The target is a DUF3263 domain-containing protein from Rhodococcus.

Target sequence: MTHDEHSMLAFAMKWLPYGGGDEQMLPEFGLVPSAFYQRLQTMLISRAFLGIEFATRQQLLEQCAVKLSSPAEPIRRKRKGAQIA

Starting antibody Fv, numbered sequentially along each chain: VH: DVQLQESGPSLVKPSQTLSLTCSVTGDSITLNAWSWIRKFPGNRLEYMGYVSLSGSTYYNPSLKSRISITRDTSKNQYYLDLNSVTTEDTATYYCANLFLEYWGQGTLVTVSA VL: DIVLTQSPATLSVTPGNSVSLSCRASQSVSFFLHWYQQKSHESPRLLIKYATTLESGIPSRFSGSGSGTDFTLSINSVETEDFGMYFCQQSKKESFTFGGGTKLEIK

Predicted starting complex, target first:
Amino acid sequence: MTHDEHSMLAFAMKWLPYGGGDEQMLPEFGLVPSAFYQRLQTMLISRAFLGIEFATRQQLLEQCAVKLSSPAEPIRRKRKGAQIA
Amino acid sequence: DVQLQESGPSLVKPSQTLSLTCSVTGDSITLNAWSWIRKFPGNRLEYMGYVSLSGSTYYNPSLKSRISITRDTSKNQYYLDLNSVTTEDTATYYCANLFLEYWGQGTLVTVSA
Amino acid sequence: DIVLTQSPATLSVTPGNSVSLSCRASQSVSFFLHWYQQKSHESPRLLIKYATTLESGIPSRFSGSGSGTDFTLSINSVETEDFGMYFCQQSKKESFTFGGGTKLEIK
């Protein structure tokens, strides 16, 4: 797990009890919430994922599903590589 | 690629301990959590439990007093011990990763007097 | 325990036709529902994860749908290599459970 992946996971776990840290994702990671949750979801599904409590993983995945299916904040409907690393 | 291979006795007598080994190649067992599953005659699958990266375990409550899952990181192996077996423990035993994405080939264990 | 009930128990089909297999959970498993194929003398093979996501390397004629308690595995234009057992499995809780299976056989 890369340093960036570790940091994203720690952030997500910190904010999970509070409904997510959506407003902090751009300042901390340069990511809009949809991009953050897409990357988090991919990371959590990966077989390389380690050291997270089972129930917490399930809760994070459910949060990702809700956030990715919700009508998002005013959209930055873009496919530029700058927001995808 | 990750490969899993079960090994152990094919015949165990009632009241004995069934002991199986899963040998993992292509990845370190310290980087994942590892499961045991069994399939009874008649195609019923039962999840038995897992050992985590930290060495902590989850056991199916139906087996809790009889089951032990351990590992040896120096051999890249993890183990199933099932105590006090009966003929109802006759099954094909599989090892797999935690989320059951890749499985060993399975080993049939018959419990018979 | 979360009980998964698969139907039908046996499904006979002529190659080229399409089929749907049902899995119903005794309580919501959200999207934590997975589908496996097991052929004779083989290990289970993951087909669909998280209700709808096709596993890498699985033919696109397989698809999954549903959420909560009602799930469907669909196979468009069944091929001879598709015959065998199909199982659903839930991972909502650590106490993973499997359905009783559906046998897909040639008509």

All structures and outcomes here are predicted by computation, and none has been checked by experiment.

Problem: What does light-chain F32G, in CDR-L1, do to the starting design?

Solution: The variant ranks about the same and is not kept. Phe32 lies against target Gln58, Leu61 and Glu62, whereas glycine has no side chain and makes no lasting contact. The pose shifts, bringing heavy-chain Val2 and Asn97 onto target Phe49 and heavy-chain Leu53 onto target Glu53, which may offset the loss.

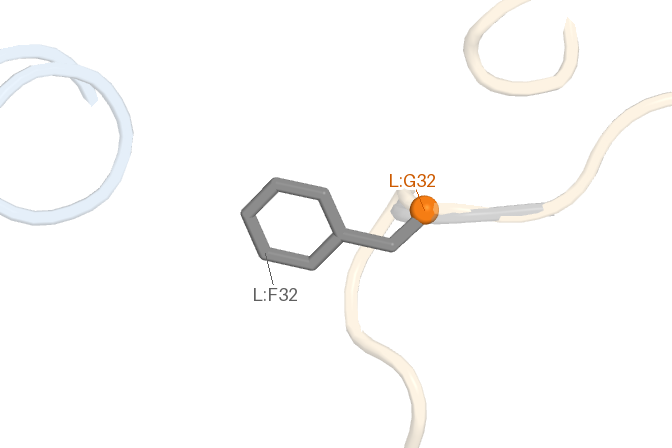
Light-chain F32G, with the old binder laid onto the new pose, the old side chain gray and the new residue orange; target residues, blue in the close-ups, are too distant to be drawn here. Throughout, dashed lines are the polar contacts of just the one model drawn; the description keeps to bonds found in a majority of the models.

Problem: How does light-chain F32S fare at the same position?

Solution: Predicted binding is essentially unchanged, so the starting design stays. Serine also loses the ring's contacts, and light-chain Lys92 gives up its salt bridge to target Glu62. Again the heavy chain may compensate, with Val2 and Trp34 meeting target Phe49 and Leu53 meeting target Glu53.

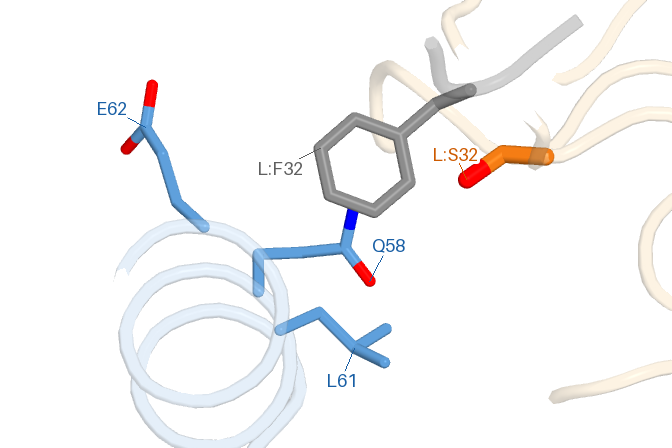
Light-chain F32S beside target Gln58, Leu61 and Glu62.

Problem: What follows from heavy-chain S52R in CDR-H2 together with light-chain S30K in CDR-L1?

Solution: The variant is expected to be a stronger binder and becomes the working design. Light-chain Ser30 only grazes target Glu62, but the longer, positive lysine rests against it and forms a salt bridge. Heavy-chain position 52 has no stable target contact before or after. The salt bridge is a plausible cause, although the edits are not tested separately.

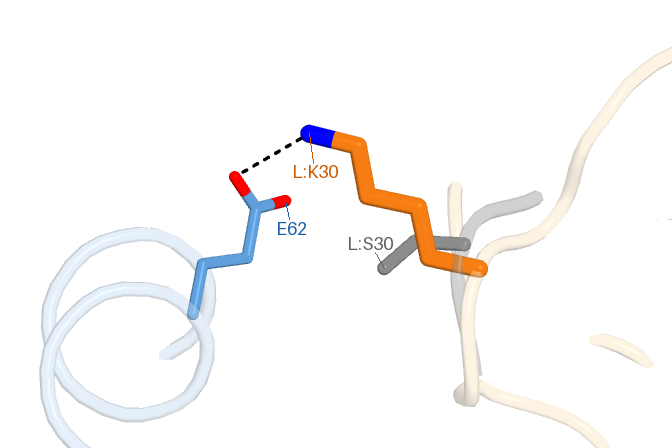
Light-chain S30K beside target Glu62.

Problem: How does the working design respond to heavy-chain N32R in CDR-H1 plus light-chain F32Y?

Solution: It ranks far worse, and both edits are dropped. The antibody adopts a different pose. Heavy-chain residue 32 moves from target Phe49 to Glu62. Light-chain residue 32 leaves target Gln58, Leu61 and Glu62 to lie against Glu53 and Ala55 and hydrogen bond to Thr56. Either edit could drive this rearrangement.

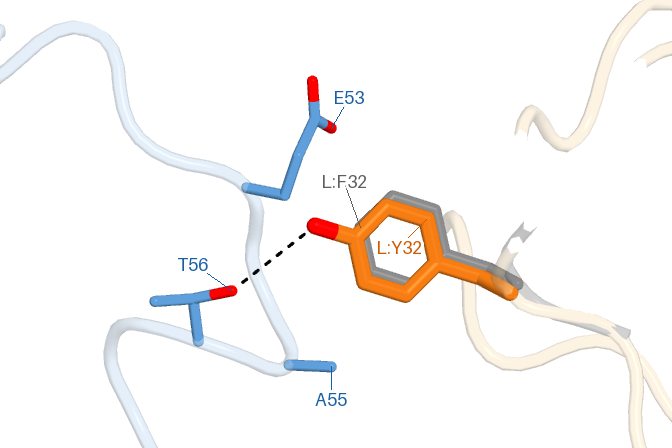
Light-chain F32Y with target Glu53, Ala55 and Thr56, the old binder laid onto the new pose.

Problem: What if heavy-chain N32R is paired with light-chain K30T?

Solution: This is a poorer predicted binder and is set aside. Heavy-chain Arg32 touches target Leu50, where asparagine touched Phe49. Light-chain Thr30, short and uncharged, hardly reaches target Glu62, so the salt bridge disappears. Both changes may contribute.

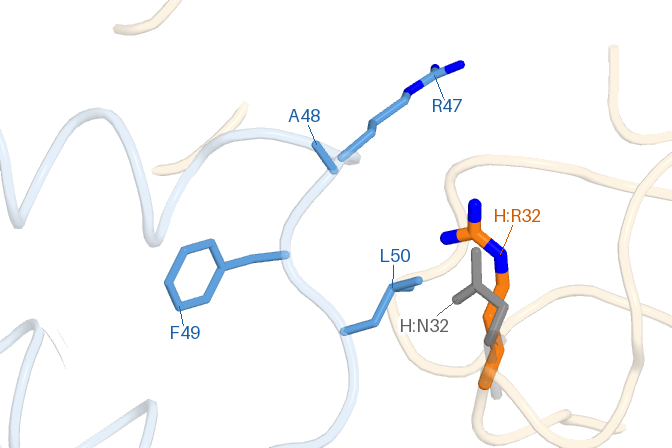
Heavy-chain N32R near target Arg47, Ala48, Phe49 and Leu50.

Problem: What is the effect of heavy-chain F99P in CDR-H3 with light-chain Y50R in CDR-L2?

Solution: The pair is computed to be strongly unfavorable and is discarded. In the working design, heavy-chain Phe99 contacts target Ala48, Phe54 and Arg57, while light-chain Tyr50 covers target Ile45 and Leu61 and hydrogen bonds to Arg57. The variant has no reliable pose to inspect. Proline could distort the loop, and the new arginine could repel target Arg57.

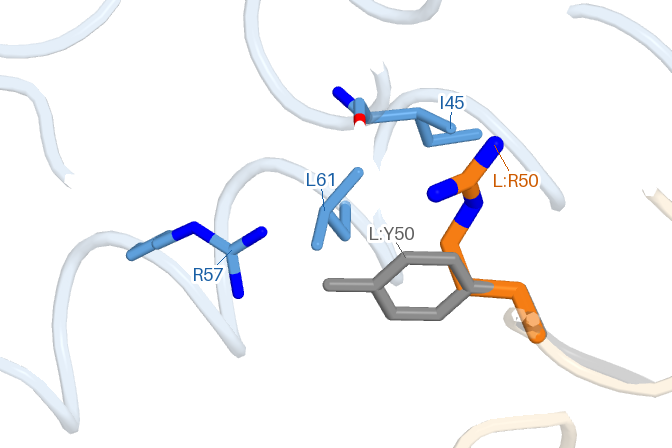
Light-chain Y50R near target Ile45, Arg57 and Leu61, the variant laid onto the earlier pose.

Problem: What does heavy-chain F99R do alone?

Solution: The variant ranks far worse, leaving the working design in place. Again no dependable pose emerges. The phenylalanine sat among target Ala48, Phe54 and Arg57, so a positive side chain probably suits neither the nonpolar neighbors nor the nearby positive charge.

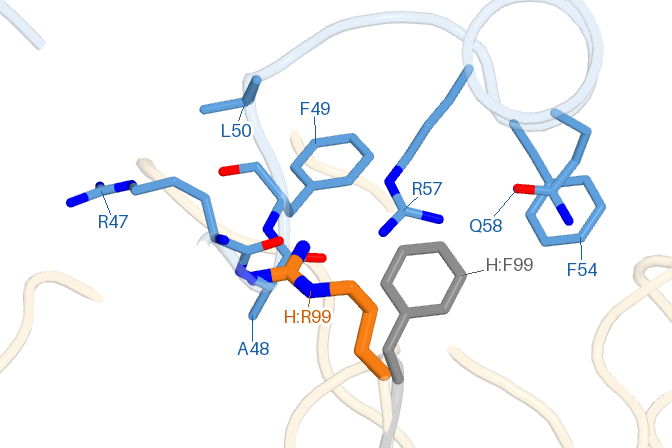
Heavy-chain F99R near target Ala48, Phe54 and Arg57, the variant laid onto the earlier pose.

Problem: How does heavy-chain A33E, in CDR-H1, compare?

Solution: The edit is computed to be favorable and joins the working design. Ala33 touches target Phe49, whereas glutamate sits close to target Glu53. Two neighboring negative charges would ordinarily repel, so these contacts do not explain the gain.

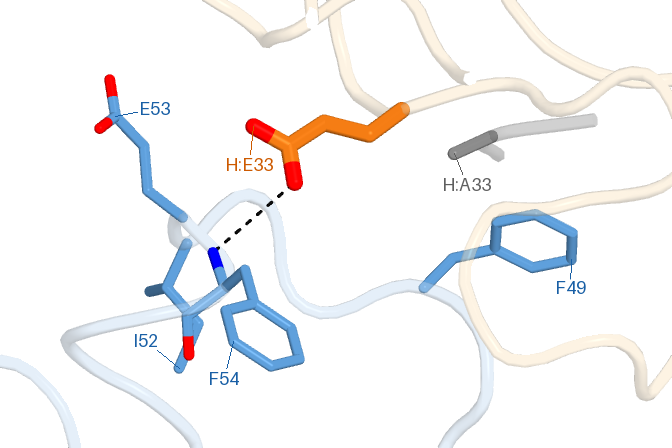
Heavy-chain A33E near target Phe49, Ile52, Glu53 and Phe54.

Problem: What comes of heavy-chain F99V combined with light-chain F32A?

Solution: A weaker binder is expected, and neither edit stays. Heavy-chain Val99 touches target Ala48 instead of Phe54 and Arg57. Light-chain Ala32 loses the ring's contacts, and its neighbor Phe31 leaves target Ala65. Light-chain Lys49 moves its hydrogen bond from the backbone of target Ile45 to that of Ser46, while heavy-chain Glu33 gains contact with target Glu53. Shrinking both rings may remove too much packing.

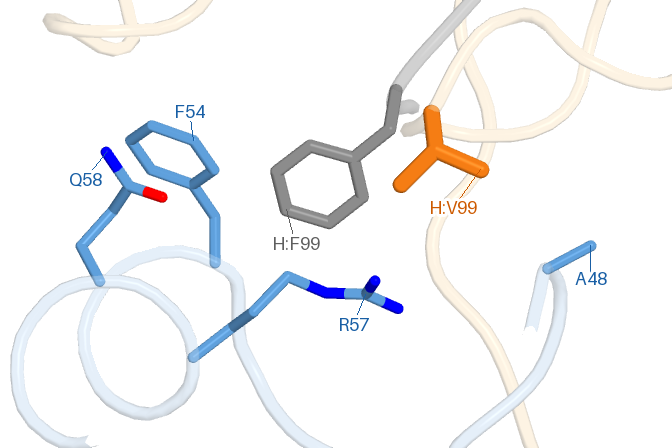
Heavy-chain F99V near target Ala48, Phe54, Arg57 and Gln58.

Problem: What happens with heavy-chain F99L?

Solution: The variant is a better predicted binder and becomes the working design. Leucine gives up the contact with target Phe54 but still lies against Arg57. Heavy-chain Glu33 now packs against target Glu53, and light-chain Lys92 gains a salt bridge to target Glu62. A smaller nonpolar side chain that still reaches Arg57 may let the surrounding loops settle better.

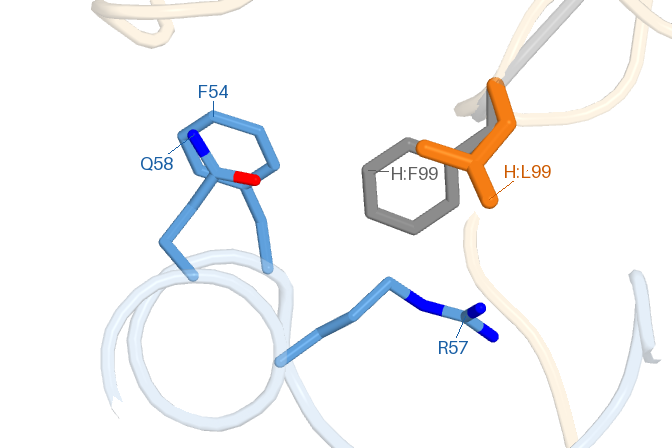
Heavy-chain F99L beside target Phe54, Arg57 and Gln58.

Problem: How do light-chain K49R, in the framework, and light-chain Y50L fare together?

Solution: They rank far worse and are not adopted. Leu50 still touches target Ile45 and Leu61. Arg49 keeps lysine's packing and backbone hydrogen bond with target Ile45, but brings its positive charge near target Arg57. Heavy-chain Leu31 gains contact with target Phe49, and light-chain Lys30 with Glu62. However, heavy-chain Val2 leaves target Phe49, and heavy-chain Glu33 loses both its packing on target Glu53 and a hydrogen bond to the Phe54 backbone. Repulsion and these losses may share the blame.

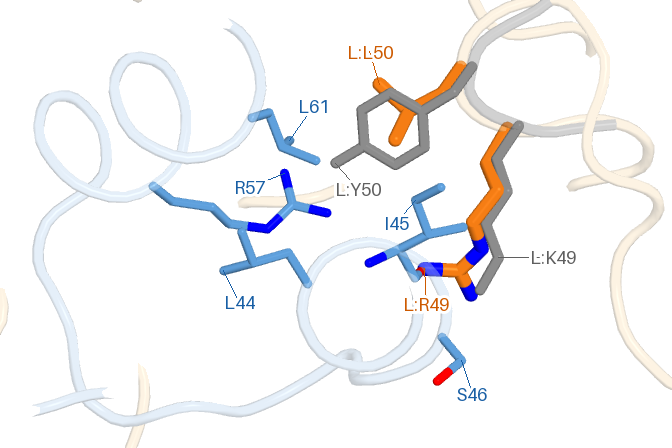
Light-chain K49R and Y50L near target Ile45, Arg57 and Leu61.

Problem: What results from light-chain K30R with light-chain K49L?

Solution: The variant is expected to bind more weakly, so the working design stands. Arg30 preserves the salt bridge to target Glu62. Leu49 still rests on target Ile45, but its side chain cannot hydrogen bond to that residue's backbone. This missing bond is the likelier cause, though neither edit is isolated.

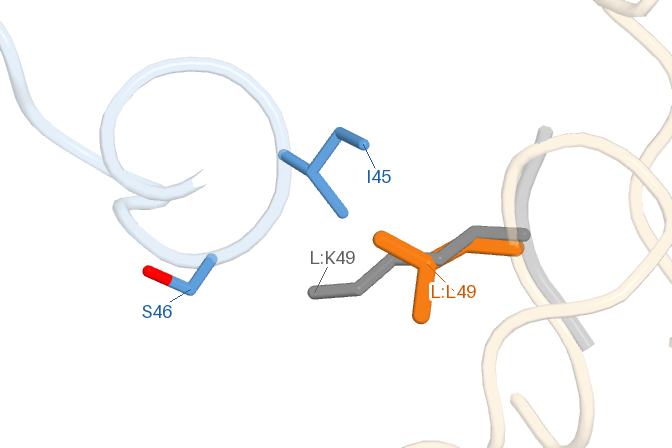
Light-chain K49L beside target Ile45 and Ser46.

Problem: What do heavy-chain D27F in CDR-H1 and light-chain F96M in CDR-L3 change?

Solution: The ranking hardly moves, and the edits are not carried forward. Heavy-chain Phe27 packs against target Phe49, which aspartate only brushed. Light-chain Met96, also nonpolar, takes over the ring's contact with target Phe54. Both edits may be neutral, or their effects may cancel.

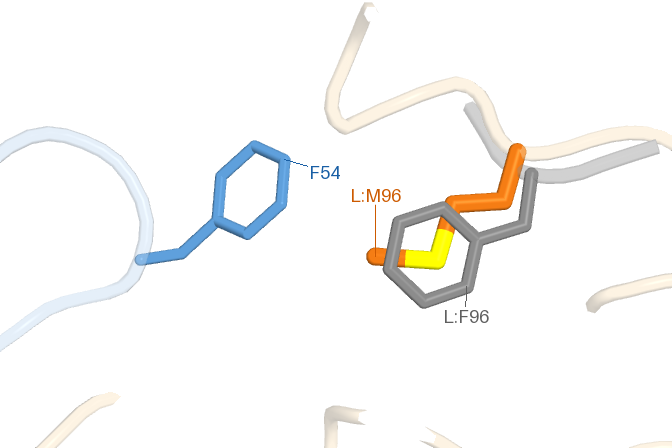
Light-chain F96M beside target Phe54.

Problem: What does light-chain Y50Q do by itself?

Solution: The edit is computed to be unfavorable, and tyrosine stays. Glutamine keeps the contact with target Ile45 but loses Leu61, and heavy-chain Glu33 no longer packs against target Glu53. The broad ring probably covers the target's two nonpolar side chains better than a slender, polar amide can.

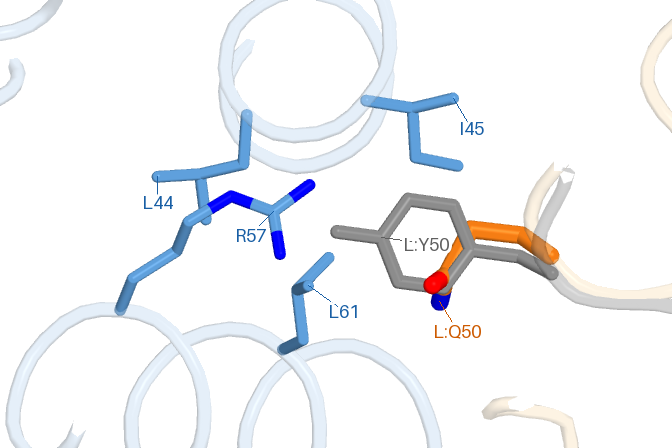
Light-chain Y50Q near target Leu44, Ile45, Arg57 and Leu61.

Problem: How does heavy-chain N32L fare alongside light-chain F32L?

Solution: The variant is a much poorer predicted binder and is dropped. Light-chain Leu32 only skims target Gln58 and Leu61 and misses Glu62. Heavy-chain Leu32 adds target Ala48 to its Phe49 contact, but heavy-chain Trp34 and Asn97 leave Phe49, and Tyr102 leaves Ala48. New contacts from heavy-chain Asp27 to target Phe49, and from heavy-chain Arg52 and Ser54 to target Glu53, apparently fail to compensate. Since light-chain Phe32 was dispensable in the starting design, the heavy-chain disruption may matter more.

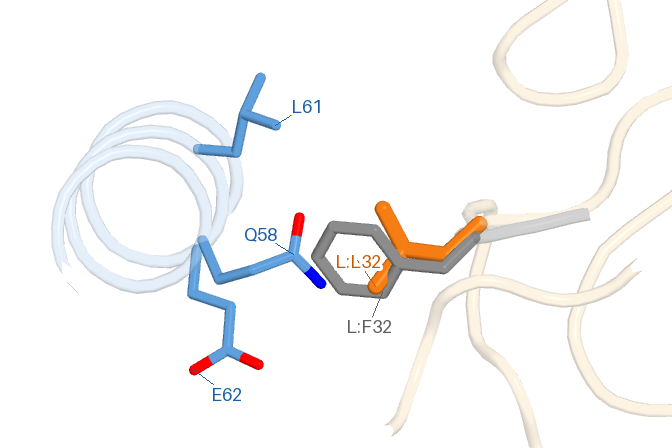
Light-chain F32L near target Gln58, Leu61 and Glu62.

Problem: What is the result of heavy-chain L98F in CDR-H3 with light-chain Y50K?

Solution: The pair ranks far worse and is not kept. Heavy-chain Leu98 normally meets target Phe54, and light-chain Tyr50 covers target Ile45 and Leu61, but the variant cannot be placed with confidence. The larger ring might crowd Phe54, and lysine would put a positive charge on a nonpolar patch near target Arg57.

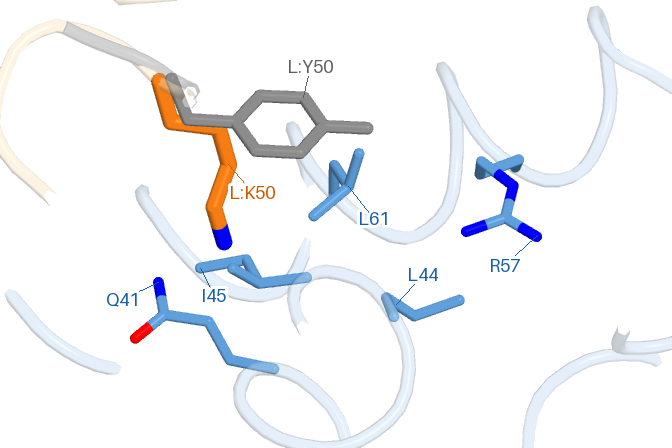
Light-chain Y50K near target Ile45, Arg57 and Leu61, the variant laid onto the earlier pose.

The best design overall carries heavy-chain A33E, S52R and F99L and light-chain S30K. It ranks far better than the starting design, and its interface is predicted with confidence.

Final sequence: VH: DVQLQESGPSLVKPSQTLSLTCSVTGDSITLNEWSWIRKFPGNRLEYMGYVRLSGSTYYNPSLKSRISITRDTSKNQYYLDLNSVTTEDTATYYCANLLLEYWGQGTLVTVSA VL: DIVLTQSPATLSVTPGNSVSLSCRASQSVKFFLHWYQQKSHESPRLLIKYATTLESGIPSRFSGSGSGTDFTLSINSVETEDFGMYFCQQSKKESFTFGGGTKLEIK

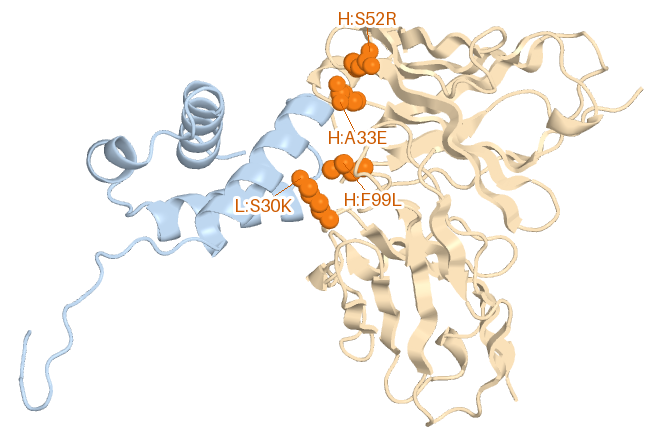
The whole final complex, with the target pale blue, the binder pale orange and the side chains that differ from the start as orange spheres.

Against this target, the predictions favor nonpolar packing supported by well-placed polar contacts. Heavy-chain Val2, Asn32, Trp34, Asn97 and Tyr102 gather around target Phe49, while heavy-chain Leu53 covers target Gly51 to Glu53. Target Phe54 is met by heavy-chain Leu98 and light-chain Glu94 and Phe96. At heavy-chain 99, beside target Arg57, leucine does best of the residues tried. Glutamate is preferred to alanine at heavy-chain 33, perhaps because its eventual hydrogen bond to the target Phe54 backbone outweighs the like charge nearby.

On the light chain, the predictions favor positive side chains at 30 and 92 for target Glu62, lysine at 49 for the target Ile45 backbone, and tyrosine at 50 over target Ile45 and Leu61. Light-chain Phe31 and Phe32 cover the helix around target Leu61, although Phe32 could be replaced without cost at the start, and the light-chain Ser91 backbone hydrogen bonds to target Gln58.

The predictions argue against arginine at heavy-chain 99 and against replacing light-chain Tyr50. With less certainty, because those edits came in pairs, they also discourage changing heavy-chain Asn32 or light-chain Lys49, and adding positive charge elsewhere near target Arg57.